What an Acyl Carrier Protein Asks of an Antibody

The target is acyl carrier protein from Actinomycetes.

Target sequence: MAYSEKEILDGLAEIIDEIAGVPAAEVTPEKSFVDDLDIDSLSMVEIAVAAQDKFGVEIPDDQLKDLKTVQDVINYIQK

Starting antibody, heavy variable domain then light, each chain numbered sequentially from 1: VH: EVQLVQSGAEVKKPGESLKISCKASGYIFDIPGNGWVRQMPGKGLEWMGIIYPSISHTRYSPSFQGQVTISADKSISTAYLQWSSLKASDTAMYYCARQGKKKKSFQYWGQGTLVTVSS VL: DIQMTQSPSSLSASVGDRVTITCQASQDEEIYLNWYQQKPGKAPKLLIYDASNLGTGVPSRFSGSGSGTDFTLTISSLQPEDIATYYCQQFSLNLPWTFGQGTKVEIK

A model of the two together, with the target as the first chain:
């Protein structure tokens, strides 16, 4: 069960838009969740849970804090 | 202005199924979270769960996990709360509540649906 | 679970009185704290969001304050239409997003 980078990006953009209200078009791989997209901690947890459900992965809380950019999450999901 | 209109009061017997609805109407932007809140007779408010319809993602309070199903039909701006087998202890007022632009509060509330479960 | 404890459970005050209701969280987590008003027979209405921000159409006699685990709702001059039960509610990283048990406000 492998997702392409594009599939992951598109899914993440949709999730971030629904949960945090950031337009999907603004969600690009180099964007930082905090610095570029202004996503708070509560929204980040909900985004992570939704991403785990959609892509069939687990992102433990202690690893989530190390995922700073959209690309970091893409890389994590592709492992 | 956003209005949440819930389905009408229900009188049921233990063991019956039930699905109640909450329809958003008026001038609607995409409102992300649709929550459900229980209020037992003479008691306080209890958060049951929330659905994010665009991504079909649902979160439940542990107290309600496995007890109810929360769902939505985005095409008609409607969220649902359903039971497969009602108990007398399910007798309560049920409110739907939606998040506003400030995602960390319930800005919009339905009028409530009274569910009475008795033999 | 984060328990939200309101004080007092009920109160009776005169028109014009300053009323203070407190809400305390059982854990020191990052909490987004809201206050709701529920008049008899009606749905709840958002009064205060994120501890201190006034909801749409809410009279200026209502105010909220606090941070960490301790939050306060204040009615500077109680009015007859303020008869209601008031609930705090927390949004935090941990589910469930719990309500306080409520504070019933009555007029003497």
């Amino acid at each position: 069960m492998a997702y392409s980078e594009k599939e992951i990006l598109d899914g993440l953009a949709e999730i971030i838009d629904e949960i945090a209200g950031v337009p999907a078009a603004e969600v690009t791989p180099e964007k930082s969740f905090v610095d570029d997209l202004d996503i708070d901690s509560l929204s980040m947890v909900e985004i992570a849970v939704a991403a785990q459900d959609k892509f069939g992965v687990e992102i433990p809380d202690d690893q989530l804090k190390d995922l700073k950019t959209v690309q970091d999450v893409i890389n994590y999901i592709q492992k | 202005e956003v209005q949440l209109v819930q389905s009408g009061a229900e009188v049921k017997k233990p063991g019956e199924s039930l699905k109640i609805s909450c329809k958003a109407s008026g001038y609607i932007f995409d409102i992300p979270g649709n929550g459900w809140v229980r209020q037992m007779p003479g008691k306080g408010l209890e958060w049951m769960g929330i659905i994010y319809p665009s991504i079909s993602h649902t979160r439940y309070s542990p107290s309600f996990q496995g007890q109810v199903t929360i769902s939505a039909d985005k095409s008609i701006s409607t969220a649902y709360l359903q039971w497969s087998s009602l108990k007398a202890s399910d007798t309560a007022m049920y409110y739907c509540a939606r998040q506003g632009k400030k995602k960390k509060s319930f800005q919009y509330w339905g009028q409530g649906t009274l569910v009475t479960v008795s033999s | 679970d984060i328990q939200m404890t309101q004080s007092p459970s009920s109160l009776s005050a005169s028109v014009g009185d300053r009323v203070t209701i407190t809400c305390q969280a059982s854990q020191d987590e990052e909490i987004y704290l809201n206050w709701y008003q529920q008049k008899p027979g009606k749905a709840p209405k958002l009064l205060i969001y994120d501890a201190s921000n006034l909801g749409t159409g809410v009279p200026s006699r209502f105010s909220g304050s606090g941070s960490g685990t301790d939050f306060t709702l204040t009615i500077s001059s109680l009015q007859p239409e303020d008869i209601a039960t008031y609930y705090c509610q927390q949004f935090s990283l941990n589910l469930p997003w719990t309500f306080g048990q409520g504070t019933k406000v009555e007029i003497k």

Every structure here is modelled, and whether a mutation strengthens, weakens or preserves binding is judged by computation, not by experiment.

What happens if heavy K104 becomes histidine, K104H, while light S92 becomes glycine, S92G? Heavy K104, in CDR-H3, forms a salt bridge with the target's D40 and packs on its L42. Light S92, in CDR-L3, only grazes L42. The pair outperforms the starting design in silico by a wide margin, so both mutations are kept and become the parent. Heavy H104 now hydrogen-bonds to the target's D40 and S43 and packs on both, and on L42. Light G92 still only grazes L42. Histidine probably suits this mixed patch because it offers both polarity and a flat ring, though the glycine's share is not isolated.

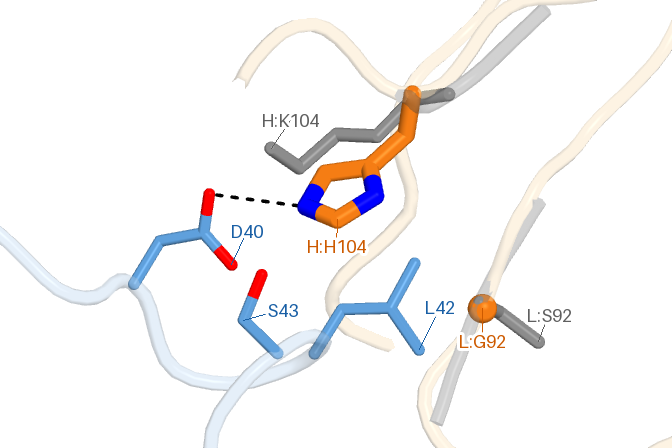
Heavy K104H and light S92G, with the old side chains in gray, the new ones in orange and the target's D40, L42 and S43 in blue. Throughout, dashed lines are the polar contacts of just the one model drawn; a bond that most other predictions lack is treated as absent in the text.

Can one positive charge stand in for another? Heavy R59, in CDR-H2, forms a salt bridge with the target's E46 and packs on V49. The trial makes R59K, together with light G92F, which puts a large aromatic ring where glycine grazes L42. The double mutant underperforms the parent by a large margin in silico, and neither mutation is kept. The model no longer places the antibody with confidence, so there are no new contacts to read. Lysine keeps the charge, so charge alone may not be enough at 59, but the bulk added at light 92 could equally be to blame.

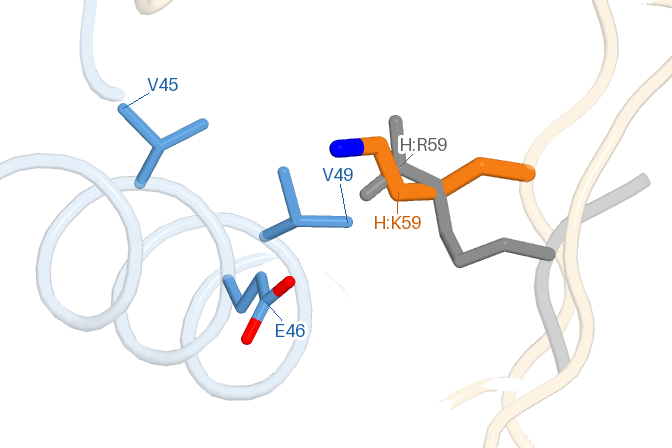
Heavy R59K beside the target's V45, E46 and V49.

Would a bigger aromatic ring serve better on the light chain? Light F91, in CDR-L3, packs on the target's L42, and light E30, in CDR-L1, lightly touches S41. The mutations are F91W and E30K. Together they are computed to be strongly unfavorable, and the parent stands. No dependable placement remains. Tryptophan is still aromatic, so its extra size may be the difficulty, but the charge reversal at 30 came with it and the two cannot be separated.

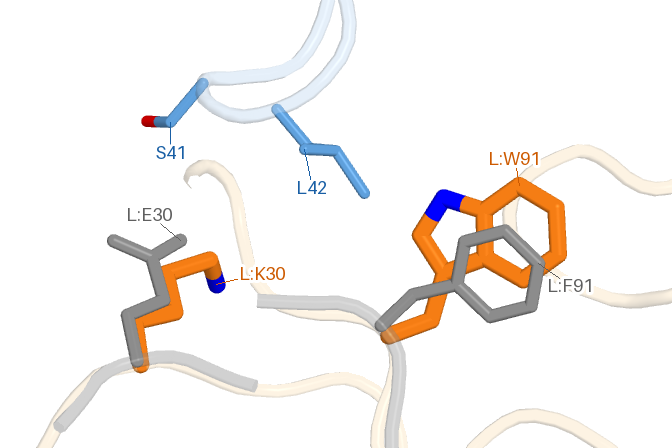
Light F91W and E30K, laid onto the parent's pose, near the target's S41 and L42.

How much does a single hydroxyl matter? Heavy Y52, in CDR-H2, packs on the target's E18 and I19. Y52F removes only the hydroxyl. Alongside it comes L93I in CDR-L3, where light L93 packs on S41 and L42. The pair underperforms in silico, again by a large margin, and is dropped. This time the contacts can be read: heavy F52 still packs on E18 and I19 and adds E46, but light I93 keeps only S41. Elsewhere, heavy H104 loses S43 and light W97 loses E46. The reshaped light-chain side chain may fit L42 less well, but the loss of the hydroxyl is not ruled out.

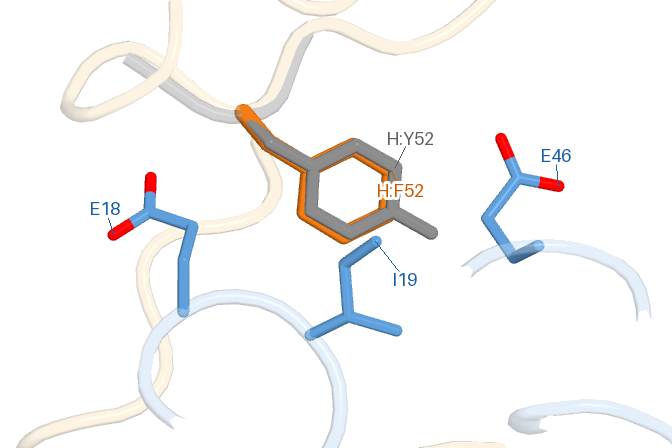
Heavy Y52F near the target's E18, I19 and E46.

If heavy 52 sits beside the acidic E18, would a positive charge do well there? The trial makes Y52R, and with it W97I in CDR-L3, where light W97 packs on the target's E46. The result is computed to be far less favorable than the parent, which is retained. The model finds no trustworthy pose. Arginine could in principle pair with an acid, but it gives up the aromatic ring, and that exchange probably does not pay. The loss of tryptophan's large surface at light 97 may contribute too.

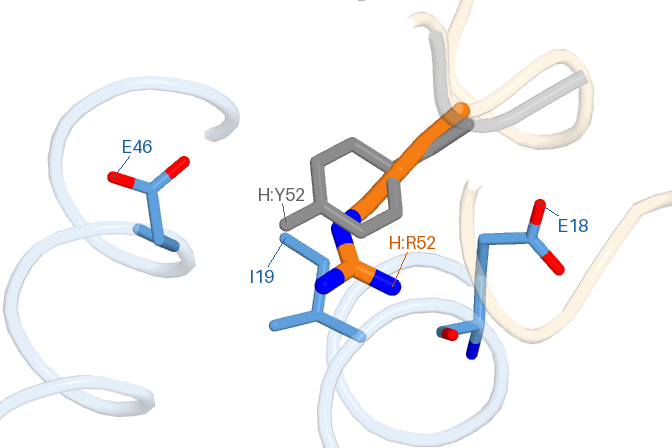
Heavy Y52R, laid onto the parent's pose, with the target's E18, I19 and E46.

What do two small polar changes do to CDR-H2? Heavy S54 hydrogen-bonds to the target's E18 through both its backbone and its side chain, and also packs against it. Heavy H57 packs on V49 and A50. The mutations are S54A and H57N. In silico this version falls far behind the parent, and neither change is carried forward. The antibody is no longer confidently positioned. Alanine has no hydroxyl to offer E18, and asparagine has no ring to lay on V49 and A50. Either loss could matter, and the trial does not say which does.

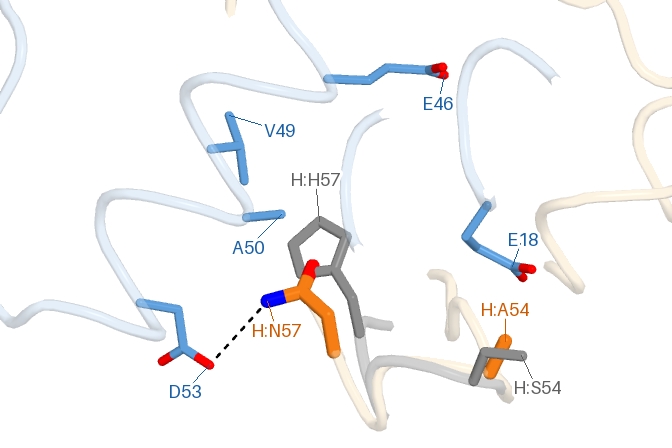
Heavy S54A and H57N around the target's E18, E46, V49, A50 and D53.

Heavy I55, also in CDR-H2, packs on the target's E14, I15, E18 and I19. With two acids in that group, is lysine a better choice than isoleucine? The trial tests I55K with light G92I, which puts a branched greasy side chain where glycine grazes L42. The combination is computed to be highly unfavorable, and the parent is unchanged. No firm pose survives. A likely reason is that a charged lysine is a poor substitute for isoleucine against I15 and I19, although the change at light 92 shares the suspicion.

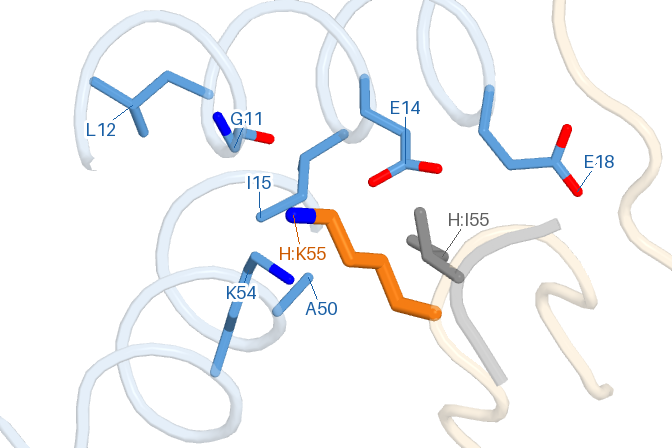
Heavy I55K, laid onto the parent's pose, among target residues including E14, I15 and E18.

Can heavy Y52 be replaced by something greasy but not aromatic? Here it becomes valine, Y52V, while light Y32, a CDR-L1 residue packing on the target's D40 and L42, becomes phenylalanine, Y32F. The double mutant underperforms greatly in silico, and the parent holds its place. The predicted complex loses its confident arrangement. Valine is much smaller than tyrosine and has no ring to cover E18 and I19, which may be the main cost. The light-chain change keeps its ring and loses only a hydroxyl, but its effect is not measured separately.

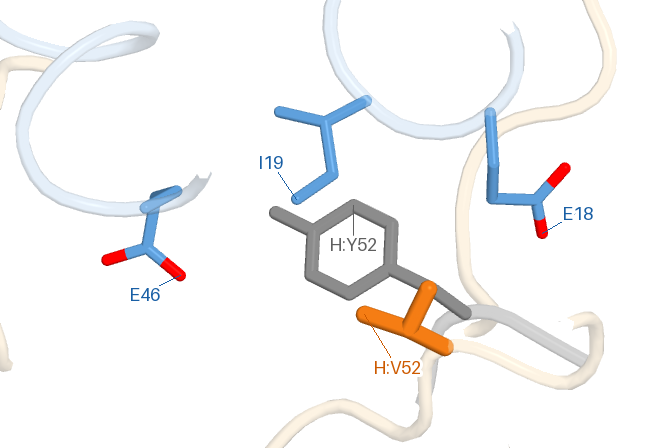
Heavy Y52V, laid onto the parent's pose, near the target's E18, I19 and E46.

What is light F91 worth by itself? It packs on the target's L42, and F91G, made alone, removes the whole side chain. The change is computed to be unfavorable by a large margin, so phenylalanine stays. Without it, the model cannot settle the antibody on the target. Because nothing else changed, the loss belongs to this position, and the simplest inference is that L42 needs a greasy partner that glycine cannot supply.

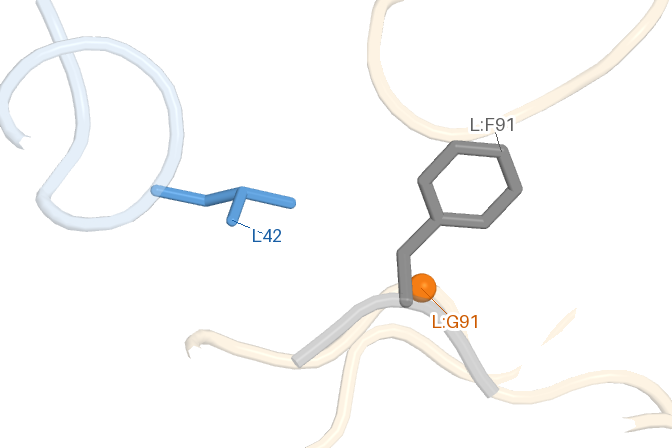
Light F91G beside the target's L42.

If histidine works at heavy 104, might it work at heavy 54? S54 hydrogen-bonds to E18 and packs against it. The trial makes S54H, along with light E30Y, at the CDR-L1 position that lightly touches S41. This pair also trails the parent by a wide margin in silico, and both mutations are set aside. No reliable pose is returned. Histidine is polar but far larger than serine, so crowding near E18 is a fair guess. The new tyrosine on the light chain keeps that guess from being firm.

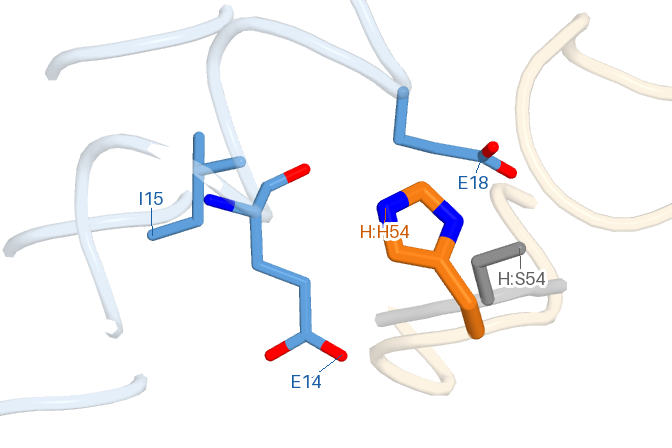
Heavy S54H, laid onto the parent's pose, with the target's E14, I15 and E18.

What if heavy Y52, which packs on E18 and I19, turns acidic? The mutation is Y52D, joined by light Y32G, which strips the side chain that packs on D40 and L42. The parent outperforms this version by a large margin in silico and remains the design to beat. Confidence in the placement is lost. An aspartate facing the target's E18 puts like charges together, a probable penalty, while glycine at light 32 abandons its packing. Both changes look costly, and their shares are unknown.

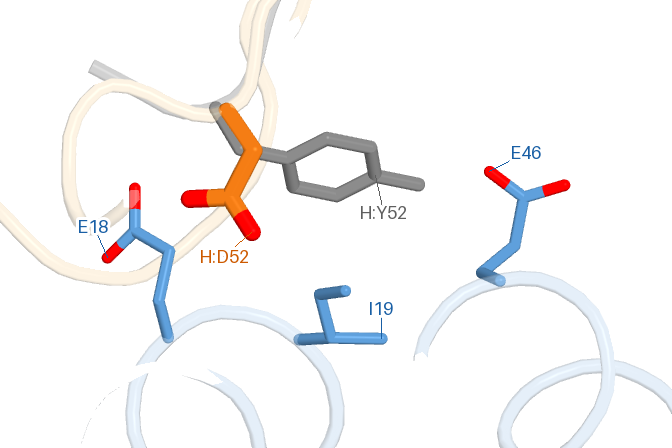
Heavy Y52D, laid onto the parent's pose, near the target's E18, I19 and E46.

Can the contacts with L42 be trimmed without harm? Light L93 packs on the target's S41 and L42, and L93A shortens it. Heavy K102, in CDR-H3, only brushes D38, and K102N removes its charge. The pair underperforms the parent in silico, plainly though not drastically, and is not kept. Light A93 now only skims L42 and V45, heavy N102 has no steady contact with the target, and light W97 loses E46. The smaller alanine probably covers less greasy surface, but the change at heavy 102 was made at the same time.

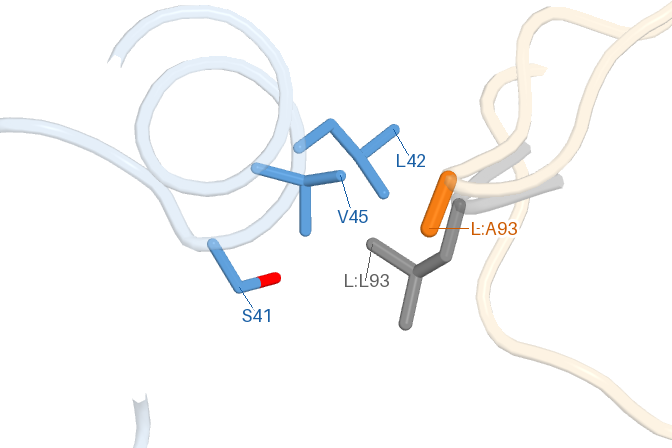
Light L93A near the target's S41, L42 and V45.

Can residues that do little be given work? Heavy P32, in CDR-H1, just touches the target's E18 and I19, and heavy Q99, in CDR-H3, has no steady contact with it. The mutations are P32S and Q99R. Together they outperform the parent in silico, and both are carried forward. The side chain of heavy S32 hydrogen-bonds to the backbone of E18, and heavy R99 forms a salt bridge with E46. Heavy Y52 gains a hydrogen bond to E46 and heavy K101 a salt bridge with D17, while heavy R59 gives up its own salt bridge with E46. A positive charge matched to an acidic surface is a plausible reason, with the serine's part unresolved.

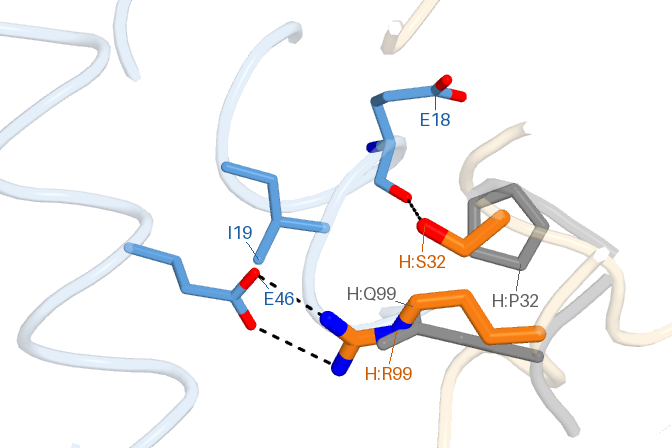
Heavy P32S and Q99R with the target's E18, I19 and E46.

Now that heavy S32 hydrogen-bonds to the backbone of E18, would a longer acidic side chain do the same job? The trial makes S32D, plus light G92R at the spot that grazes L42. It is computed to be far worse than the parent, and serine and glycine both stay. The pose is no longer dependable. A negative charge close to the target's E18 is likely to be repelled, though the large charged arginine at light 92 may also disturb the fit.

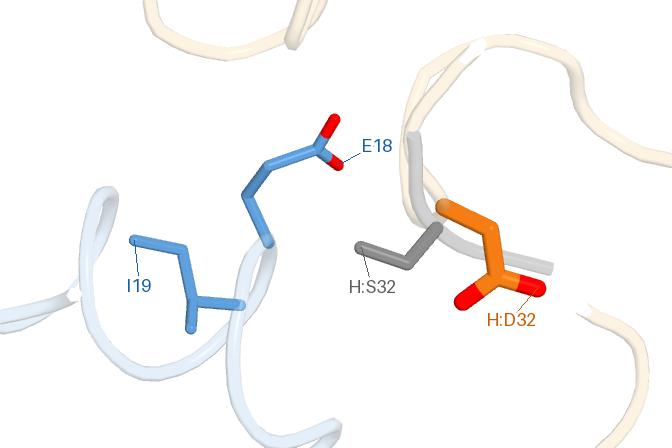
Heavy S32D, laid onto the parent's pose, near the target's E18 and I19.

Is heavy K102 needed at all? In the present parent it lightly touches the target's A20 and G21. K102G, made alone, takes away the side chain. The mutation is computed to be favorable, and it joins the parent. Heavy G102 lightly touches I19 as well as A20 and G21. The gain belongs to this one change. The contacts explain it only in part, but a long charged side chain may simply have had little to pair with beside such small residues.

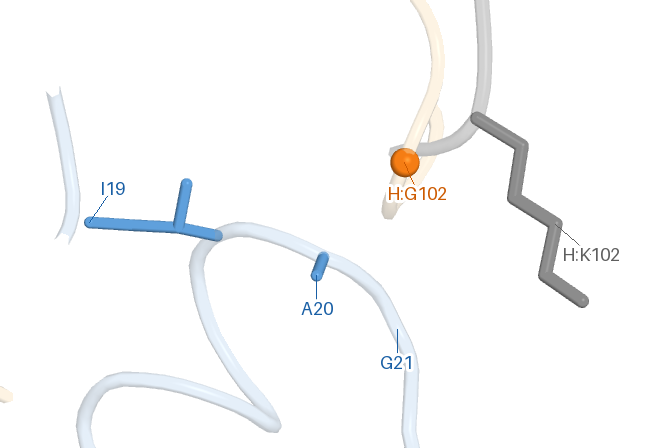
Heavy K102G near the target's I19, A20 and G21.

Can mutations matter where the antibody does not touch the target? Heavy N34, in CDR-H1, and heavy S56, in CDR-H2, have no steady contact with it. The mutations are N34A and S56G. The pair outperforms the parent in silico, and both are kept. Neither new residue reaches the target either. The one contact gained is heavy K101 packing on E18, which is too little to explain the result, so the reason stays open.

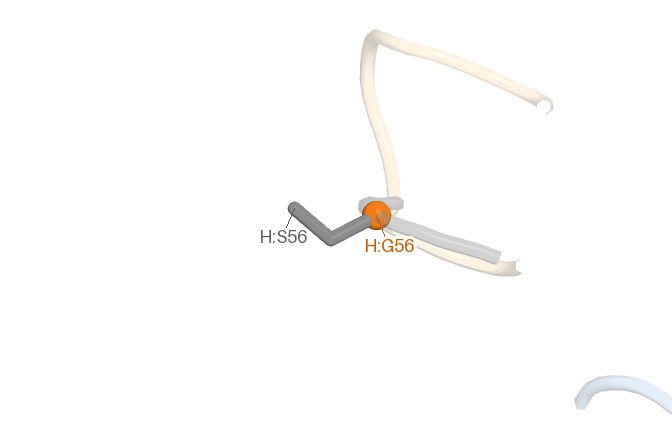
Heavy S56G, with no target residue close enough to be drawn.

What does heavy Y52 contribute when it is changed alone? It now packs on E18 and I19 and hydrogen-bonds to E46. Y52S keeps a hydroxyl but discards the ring. The mutant underperforms the parent by a large margin in silico, and tyrosine stays. The model offers no confident placement. With no second mutation to share the blame, the loss is tied to this position, and serine is probably too small to replace the packing.

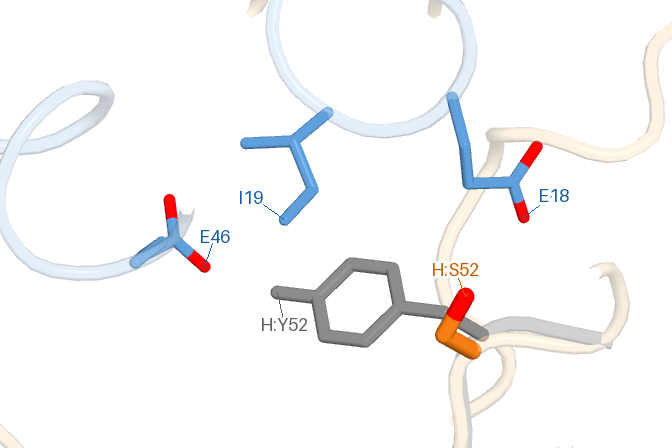
Heavy Y52S, laid onto the parent's pose, with the target's E18, I19 and E46.

Could greasy side chains replace polar ones at heavy 57 and 101? Heavy H57 packs on V49, A50 and D53 and hydrogen-bonds to D53. Heavy K101 forms a salt bridge with D17 and packs on E18 and G21. The mutations are H57M and K101L. The double mutant is computed to be strongly unfavorable, and neither is adopted. Heavy M57 still packs on V49 and A50 but loses D53, and heavy L101 has no steady contact. Neither new side chain can make the polar contacts with an acid that the old one made, which fits the result without dividing the blame.

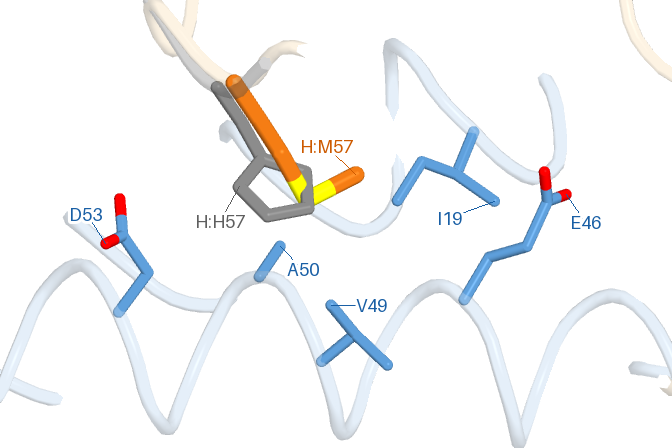
Heavy H57M near target residues including V49, A50 and D53.

The overall best design is therefore the parent that entered this trial. It carries heavy P32S, N34A, S56G, Q99R, K102G and K104H with light S92G, and it outperforms the starting antibody by a large margin in silico.

Best design, heavy variable domain then light: VH: EVQLVQSGAEVKKPGESLKISCKASGYIFDISGAGWVRQMPGKGLEWMGIIYPSIGHTRYSPSFQGQVTISADKSISTAYLQWSSLKASDTAMYYCARRGKGKHSFQYWGQGTLVTVSS VL: DIQMTQSPSSLSASVGDRVTITCQASQDEEIYLNWYQQKPGKAPKLLIYDASNLGTGVPSRFSGSGSGTDFTLTISSLQPEDIATYYCQQFGLNLPWTFGQGTKVEIK

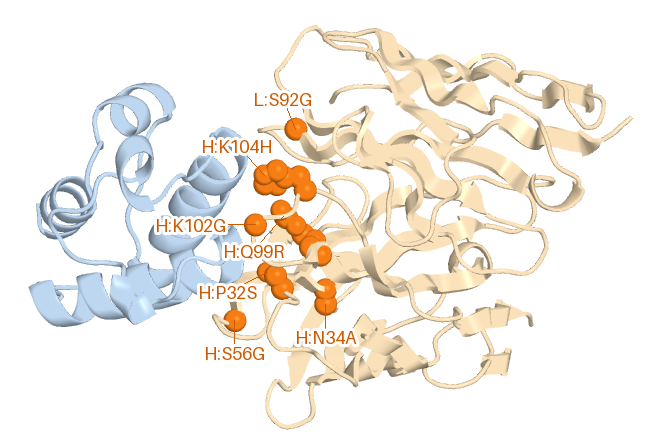
The whole complex, with the target in pale blue, the antibody in pale orange and the side chains that differ from the start as orange spheres.

What, then, does this target want from a binder? The predictions favor a heavy chain that matches greasy and polar groups to a helical surface rich in acids. At heavy 52 they favor tyrosine: serine alone fails there, and phenylalanine, arginine, valine and aspartate all fail in company. At 54 a small hydroxyl side chain facing E18 looks best, and at 55 a greasy one against I15, though each was tested only alongside other changes. Histidine at 57 and 104 can combine packing with hydrogen bonds to D53 and D40. Positive charge seems useful where an acid is in reach, as with R99 and E46 or K101 and D17, but K102 shows that a lysine without a clear partner can be better removed.

On the light chain, the predictions favor a greasy cradle for L42. F91 is the firmest part, since glycine there fails alone, with L93 and Y32 in support. Light 92 is best left small: phenylalanine, isoleucine and arginine all appear in losing pairs, though never alone. The things to avoid are acidic side chains near E18, the loss of aromatic rings that pack on the target, and the assumption that a similar residue is an equal one. The gain from N34A and S56G is a reminder that contacts do not explain everything.